# Designing a minibinder against a VapC toxin

The target is a VapC family toxin from a type II toxin-antitoxin system of Thermophilibacter mediterraneus. Its binding site is mostly helical and mixes hydrophobic side chains with charged and polar ones. The binder is a helical protein of 71 residues.

Target sequence: MSVPLKLFVDTNVWLDYYLDRGSRHDQAARIVISAAGESVALYVTEGVLKDFFFLFRMTLKDLRRADGDEVDSSVAASIDEAAWACLNNIMHLALVVPMGTAEVWEAFSLRRGHGDFEGDLLIAAARRAGVDYLVTSDQTLIARSPVPCLDVADVPLT

Starting binder sequence: MHLKKMIIRLFFAFANEKGIKLSFDEEKAISEEFLKMNLTEKEIVEELKKLLSNEEDKKTAEKMLNAVIKN

Folding the sequences together gives this model.
């Protein structure tokens, strides 16, 4: 058995997958399929999960309001149910990278180069997990990351 | 068409949470079959509910999926 490819997966990739956001969904699905077949090991932080929960719910509420529909408490509870189901699914696909004081201070040390605290925390997590790639659709992070960082489409899956 | 795929994806996340263990290939096969049937979003929800055995789970899934469907 070959050693699995280790990927840290950013929030936007999970959102593309679960919200089925066009061609970006298909790209994200390649990674999810590979993880299910165990050729790939996926990693997240609790921050990625927290951001996913917030952004997933906000996106669905915004879509409903854009259609002229009301987001009452019953609809909000149903959207929460979907969000919890997605989080449960992610927890069966990915390992959570523990983040502590050392990783936060590492993000501070990255400030000069990149300067986005959220992105710098992802870099710190990717280093702690010893991943092969940090995977994101954030082109600034891809361009500036000191760790190998790829767009979803460029991930070398076999 | 993406709304139908999203509904099916969210259903499988729910089903997995409820202990229904489908392989990726099984999920893909079911998804492709439903998309091929040219069903409406509401019809897809009705077909997906049949995969659940618990009536409370069926009601929860229906409410959840209908919250993301346009009227």

All structures and outcomes here come from a structural model, so they are plausible predictions that no measurement has confirmed. Each mutant is made from the running best, initially the starting design, and compared with it.

## 1. How does M6F + F24E fare?

Predicted affinity falls sharply. Binder Met6 originally rests against target Leu19 and Leu60, and binder Phe24 against target Ile33, but the mutant cannot be placed reliably. A rigid ring may fit poorly where methionine can bend, and glutamate brings charge to a hydrophobic contact. Either could be responsible.

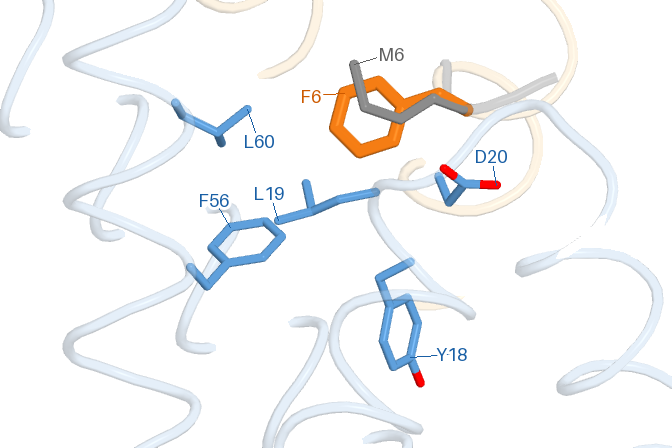
M6F near target Leu19, Phe56 and Leu60, with the old side chain gray, the new one orange and target residues blue. In every panel, a dashed line is a polar contact in that particular model; a bond that most other predictions lack is treated as absent in the text.

## 2. What does A13G do?

It is computed to be strongly unfavorable. Binder Ala13, in helix 1, touches target Ala85, and with glycine the model finds no dependable binding position. Losing the methyl group probably costs both that contact and some helix stability.

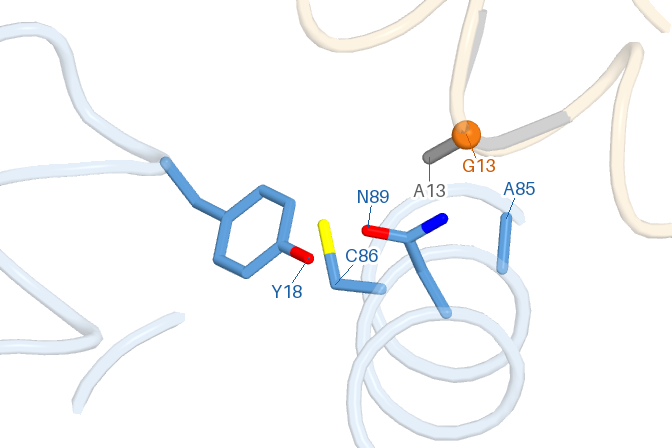
A13G laid onto the earlier design's pose, with target Tyr18, Ala85, Cys86 and Asn89.

## 3. What comes of M64A + N71A?

The pair underperforms in silico by a wide margin. In the running best, binder Met64 lies against target Glu81 and Ala82, while binder Asn71 hydrogen-bonds to target Asp69. Alanine offers neither methionine's reach nor asparagine's amide, which may explain why the mutant's placement is uncertain.

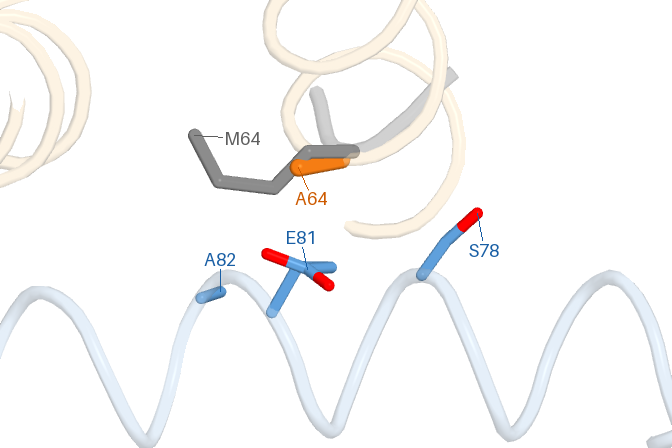
M64A beside target Ser78, Glu81 and Ala82.

## 4. How does F14Q compare?

Predicted affinity falls. Binder Phe14 leans on target Glu81, whereas the mutant has no trustworthy pose. Even glutamate has a nonpolar stretch, which an aromatic ring may cover better than a polar glutamine does.

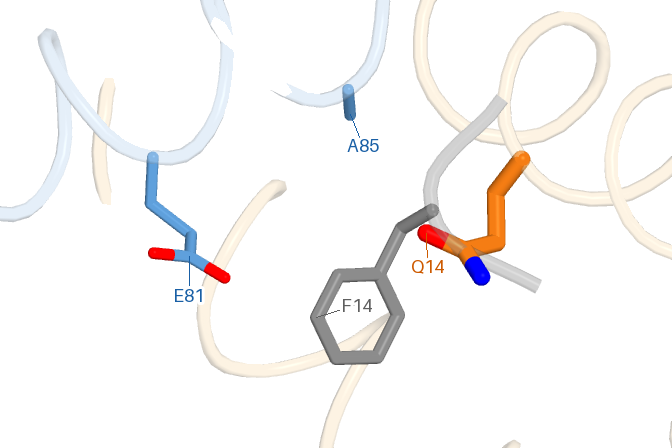
F14Q with target Glu81 and Ala85.

## 5. What is the effect of L10V?

This substitution is computed to be highly unfavorable. Binder Leu10 reaches target Phe56, and with valine the complex becomes uncertain. Hydrophobicity alone seems insufficient: valine is shorter, and its branching near the backbone suits a helix less well.

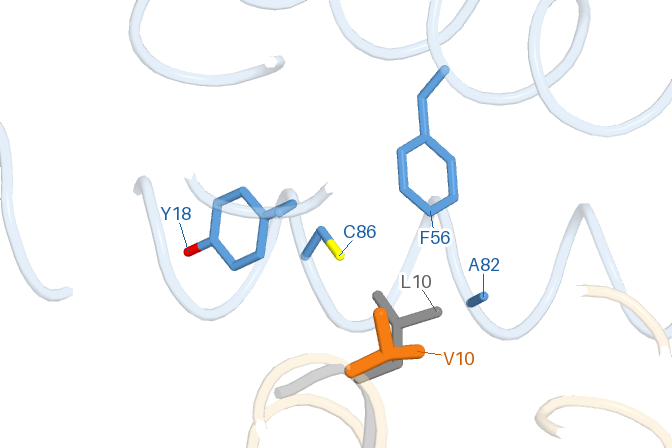
L10V among target Tyr18, Phe56, Ala82 and Cys86.

## 6. What happens with M64W + V68A?

Predicted affinity falls steeply. Binder helix 4 originally meets target Glu81 and Ala82 through Met64, and target Leu60 through Val68. The mutant has no reliable fit. Tryptophan may crowd the target helix, or alanine may leave a gap beside the leucine.

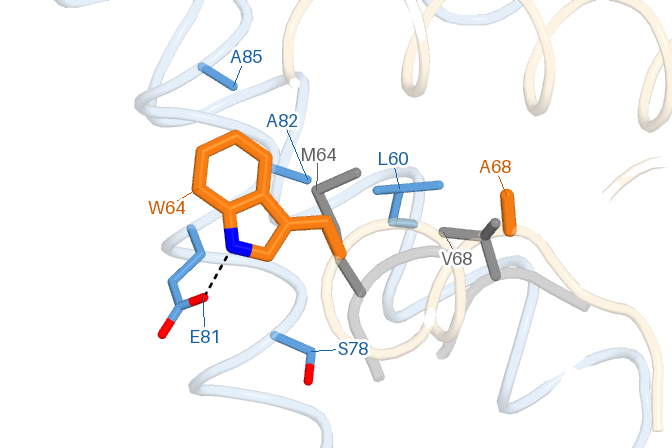
M64W + V68A with target Leu60, Glu81 and Ala82.

## 7. How does L10S + K18H perform?

It greatly underperforms in silico. Binder Leu10 contacts target Phe56, while binder Lys18 has no steady partner, and the model cannot settle where the mutant sits. Small, polar serine is the likelier cause given L10V, although the substitutions are not separated.

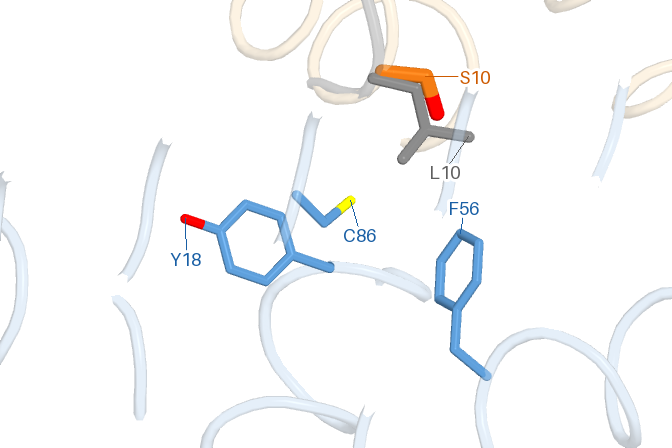
L10S superimposed on the earlier design's pose, with target Tyr18, Phe56 and Cys86.

## 8. What does K5L + A67G change?

The combination is computed to be unfavorable. Beforehand, binder Lys5 lies against target Asp20, and the backbone of binder Ala67 hydrogen-bonds to target Arg64. Afterward, the arrangement is unclear. Leucine removes a positive charge beside an acid, and glycine may loosen the helix presenting that backbone.

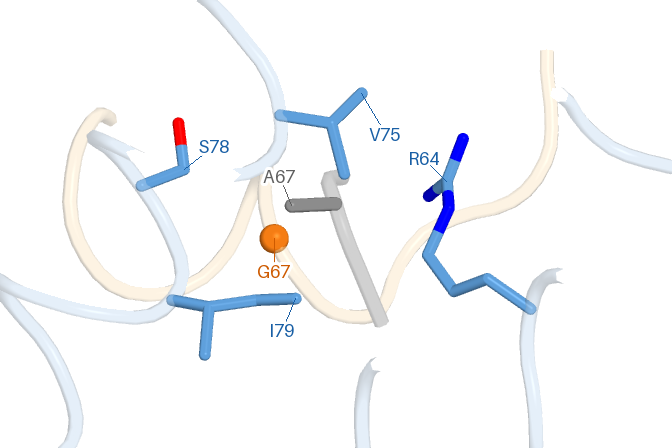
A67G near target Arg64, Val75, Ser78 and Ile79.

## 9. Where does A13F lead?

Predicted affinity falls a long way. Binder Ala13 sits against target Ala85, but no convincing complex emerges with phenylalanine. Together with A13G, this suggests a space that suits a methyl group and cannot hold a ring.

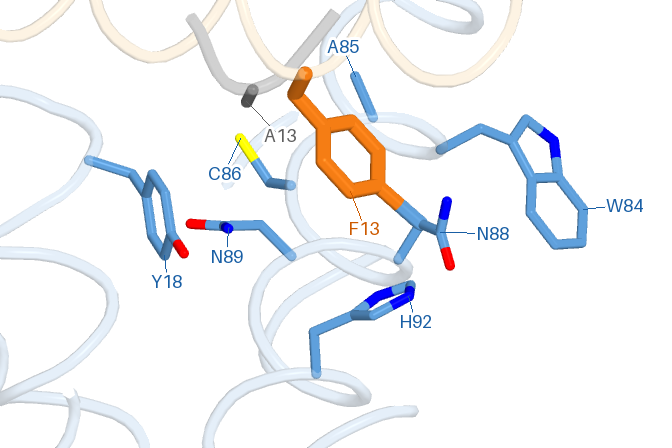
A13F among target Tyr18, Trp84, Ala85, Asn88 and Asn89.

## 10. How does K5Q + M64K turn out?

This mutant underperforms severely in silico. Its placement is doubtful, so the original contacts of binder Lys5 with target Asp20, and binder Met64 with target Glu81 and Ala82, cannot be followed. Glutamine gives up a charge, and lysine may replace methionine's nonpolar packing poorly despite the nearby acid. The starting design remains the running best.

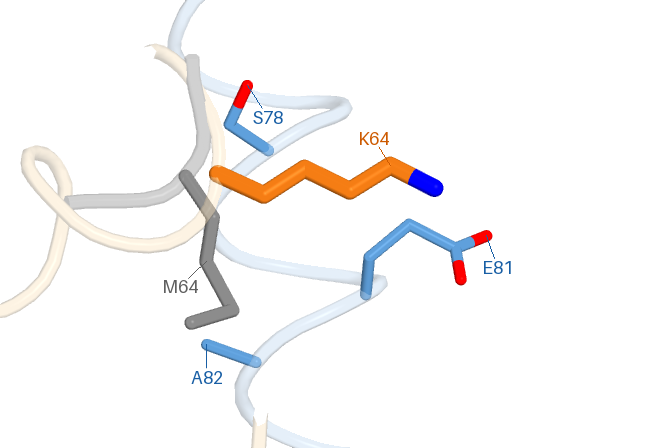
M64K beside target Ser78, Glu81 and Ala82.

## 11. What follows from K49A + K58S?

Predicted affinity rises, and both substitutions are carried forward. Neither binder position, in helices 3 and 4 respectively, touches the target consistently before or after. Elsewhere, binder Arg9 gains a hydrogen bond to target His25, and binder Lys63 loses its backbone hydrogen bond to target Ser78. These shifts do not clearly explain the gain.

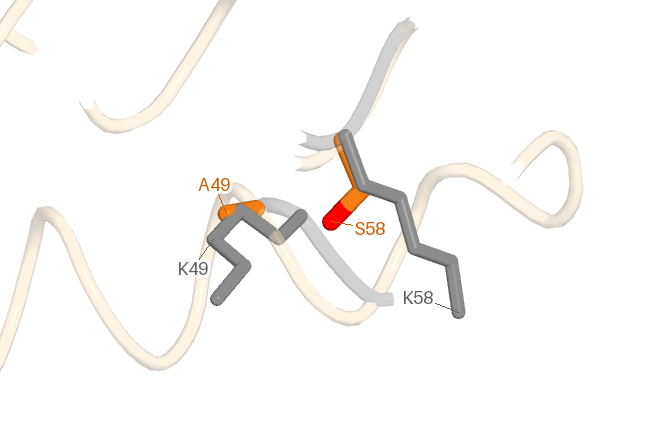
K49A + K58S, with no target residue close enough to draw.

## 12. What does R9A do?

It is computed to be very unfavorable. Binder Arg9 hydrogen-bonds to target Tyr17 and His25 and lies along target Tyr17 and Tyr18. The alanine mutant cannot be positioned with confidence, probably because it lacks both the long stem for packing and the guanidinium tip for hydrogen bonding.

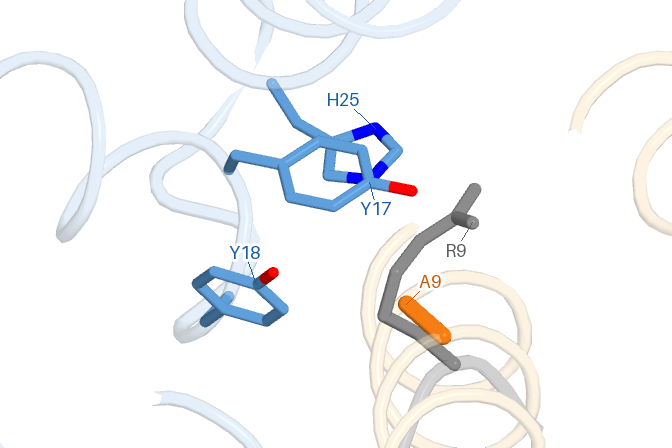
R9A with target Tyr17, Tyr18 and His25.

## 13. How does F12V + A67L fare?

The pair outperforms in silico and becomes the running best. Binder Leu67 keeps the backbone hydrogen bond to target Arg64 and adds packing against target Arg64, Ser78 and Ile79. Binder position 12 has no steady contact in either form.

Elsewhere, binder Arg9 hydrogen-bonds to the backbone of target Tyr17, binder Ala13 meets target Cys86, and binder Asn71 gains a backbone hydrogen bond to target Asp67. Binder Met6 and Val68 lose touch with target Leu60. This mutant alone cannot show which substitution helps.

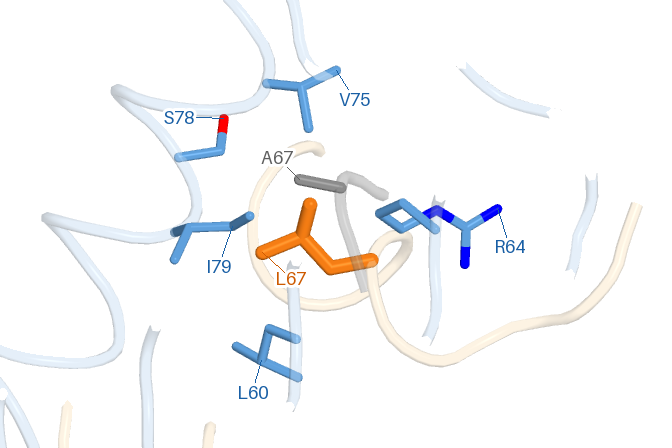
A67L among target Leu60, Arg64, Ser78 and Ile79.

## 14. What is the effect of L67A?

Predicted affinity rises, so Ala67 returns to the running best while Val12 stays. Leucine's extra packing disappears, but the backbone hydrogen bond to target Arg64 persists. Binder Val68 regains target Leu60, binder Met1 meets target Leu63, and binder Arg9 forms a salt bridge with target Asp20. Binder Ala13 leaves target Cys86, and binder Ile69 and Asn71 lose backbone hydrogen bonds to target Arg64 and Asp67, respectively.

Alanine may let its neighbors seat better. The reversal also points to F12V as the source of the preceding gain, though no direct contact explains why.

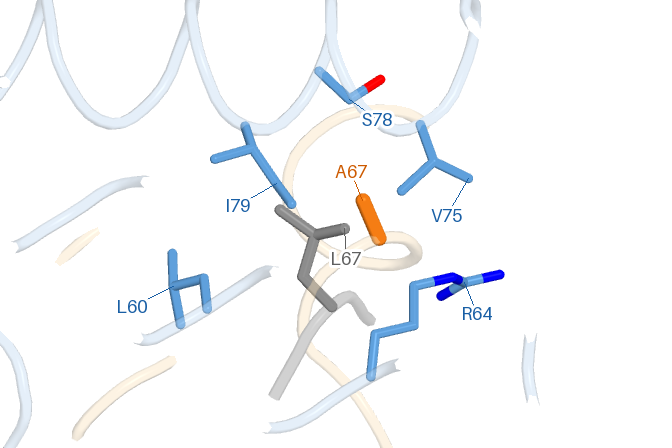
L67A among target Leu60, Arg64, Ser78 and Ile79.

## 15. What comes of A13T + F24E?

The mutant is computed to be strongly unfavorable. In the running best, binder Ala13 touches target Ala85 and makes a backbone hydrogen bond to target Asn89, while binder Phe24 nestles among target Val32, Ile33, Ala36 and Leu93. No dependable pose remains. Branched threonine may crowd its site, and glutamate is a poor chemical match for a hydrophobic patch, but neither is tested alone.

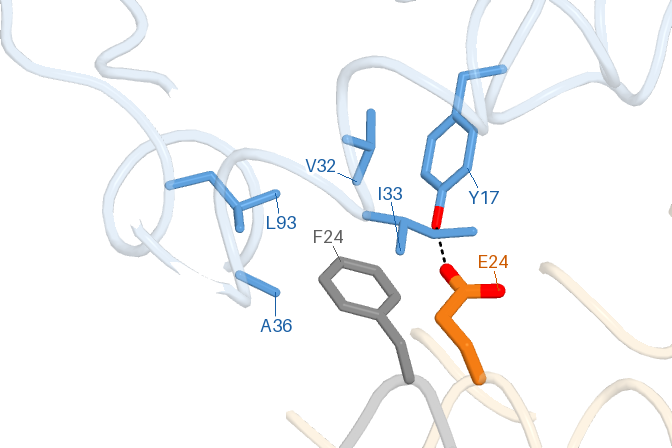
F24E with target Val32, Ile33, Ala36 and Leu93.

## 16. How does K5Y compare?

It underperforms in silico by a large margin. Binder Lys5 only grazes target Asp20, and tyrosine finds no lasting partner. Binder His2 gains contact with target Arg21, but binder Met1, Arg9 and Asn71 lose their respective links to target Leu63, Asp20 and Asp69. Replacing a positive charge with a bulky ring may unsettle the wider interface.

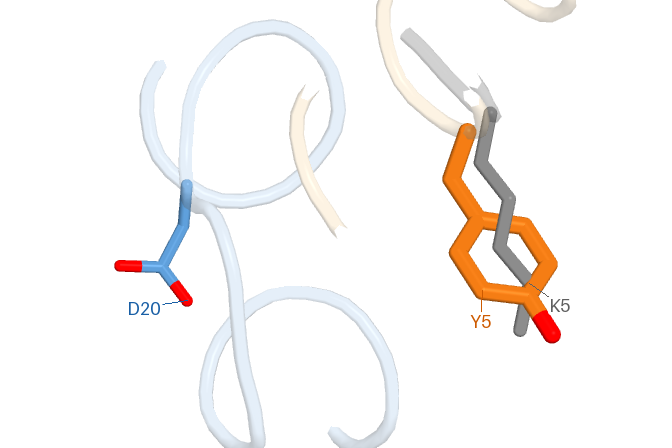
K5Y beside target Asp20.

## 17. What happens with K5R?

The substitution is computed to be favorable and is kept. Where lysine merely brushes target Asp20, binder Arg5 rests against it and forms salt bridges with target Asp20 and Asp26. Binder His2 also gains a hydrogen bond with target Asp20, backbone to backbone. Arginine's longer reach and broader charged tip probably let it span these acids.

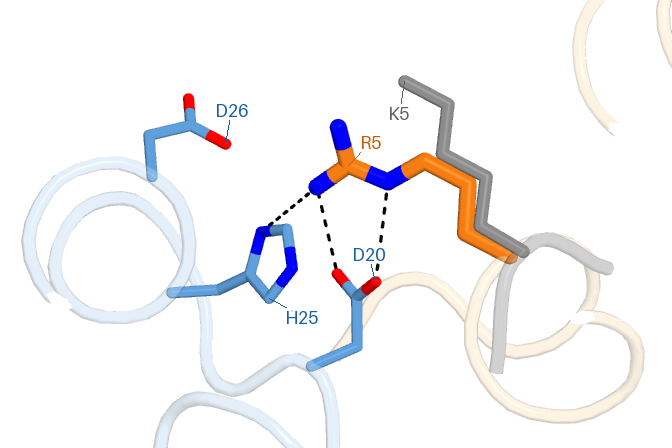
K5R with target Asp20, His25 and Asp26.

## The resulting design

The overall best is mutant 17, which carries K5R + F12V + K49A + K58S. It far outperforms the starting design in silico, and its interface is predicted with confidence.

Final binder sequence: MHLKRMIIRLFVAFANEKGIKLSFDEEKAISEEFLKMNLTEKEIVEELAKLLSNEEDSKTAEKMLNAVIKN

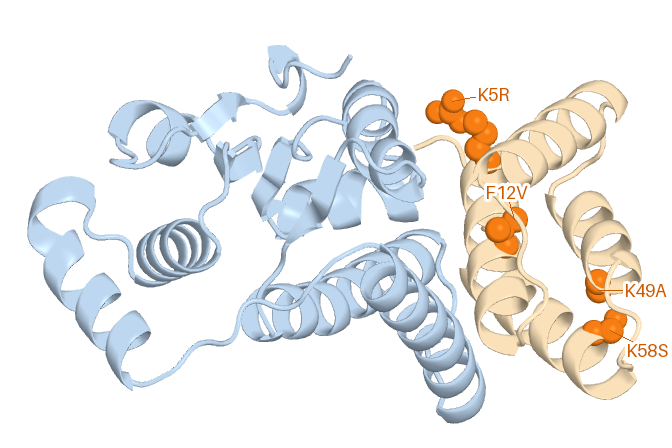
The whole final complex, with the target pale blue, the binder pale orange and side chains that differ from the start as orange spheres.

## What this target wants from a binder

On binder helix 1, the predictions favor arginine at position 5, facing target Asp20 and Asp26, and at position 9, engaging target Tyr17, Tyr18, Asp20 and His25. They also favor closely fitted nonpolar side chains: leucine at 10 against target Phe56, alanine at 13 against target Ala85, and phenylalanine at 14 against target Glu81. Single substitutions support each preference.

With less certainty, since the evidence comes from paired substitutions, they favor keeping the binder's hydrophobic Met6, Phe24, Met64 and Val68. At binder position 67, whose backbone bonds to target Arg64, alanine is preferred to leucine despite leucine's added packing. Positions without steady contacts, such as binder Val12, can also matter.

The predictions argue against shortening binder Arg9 or Leu10, shrinking or enlarging Ala13, removing the positive charge at position 5, and putting polar or charged side chains in place of the binder's hydrophobic contacts.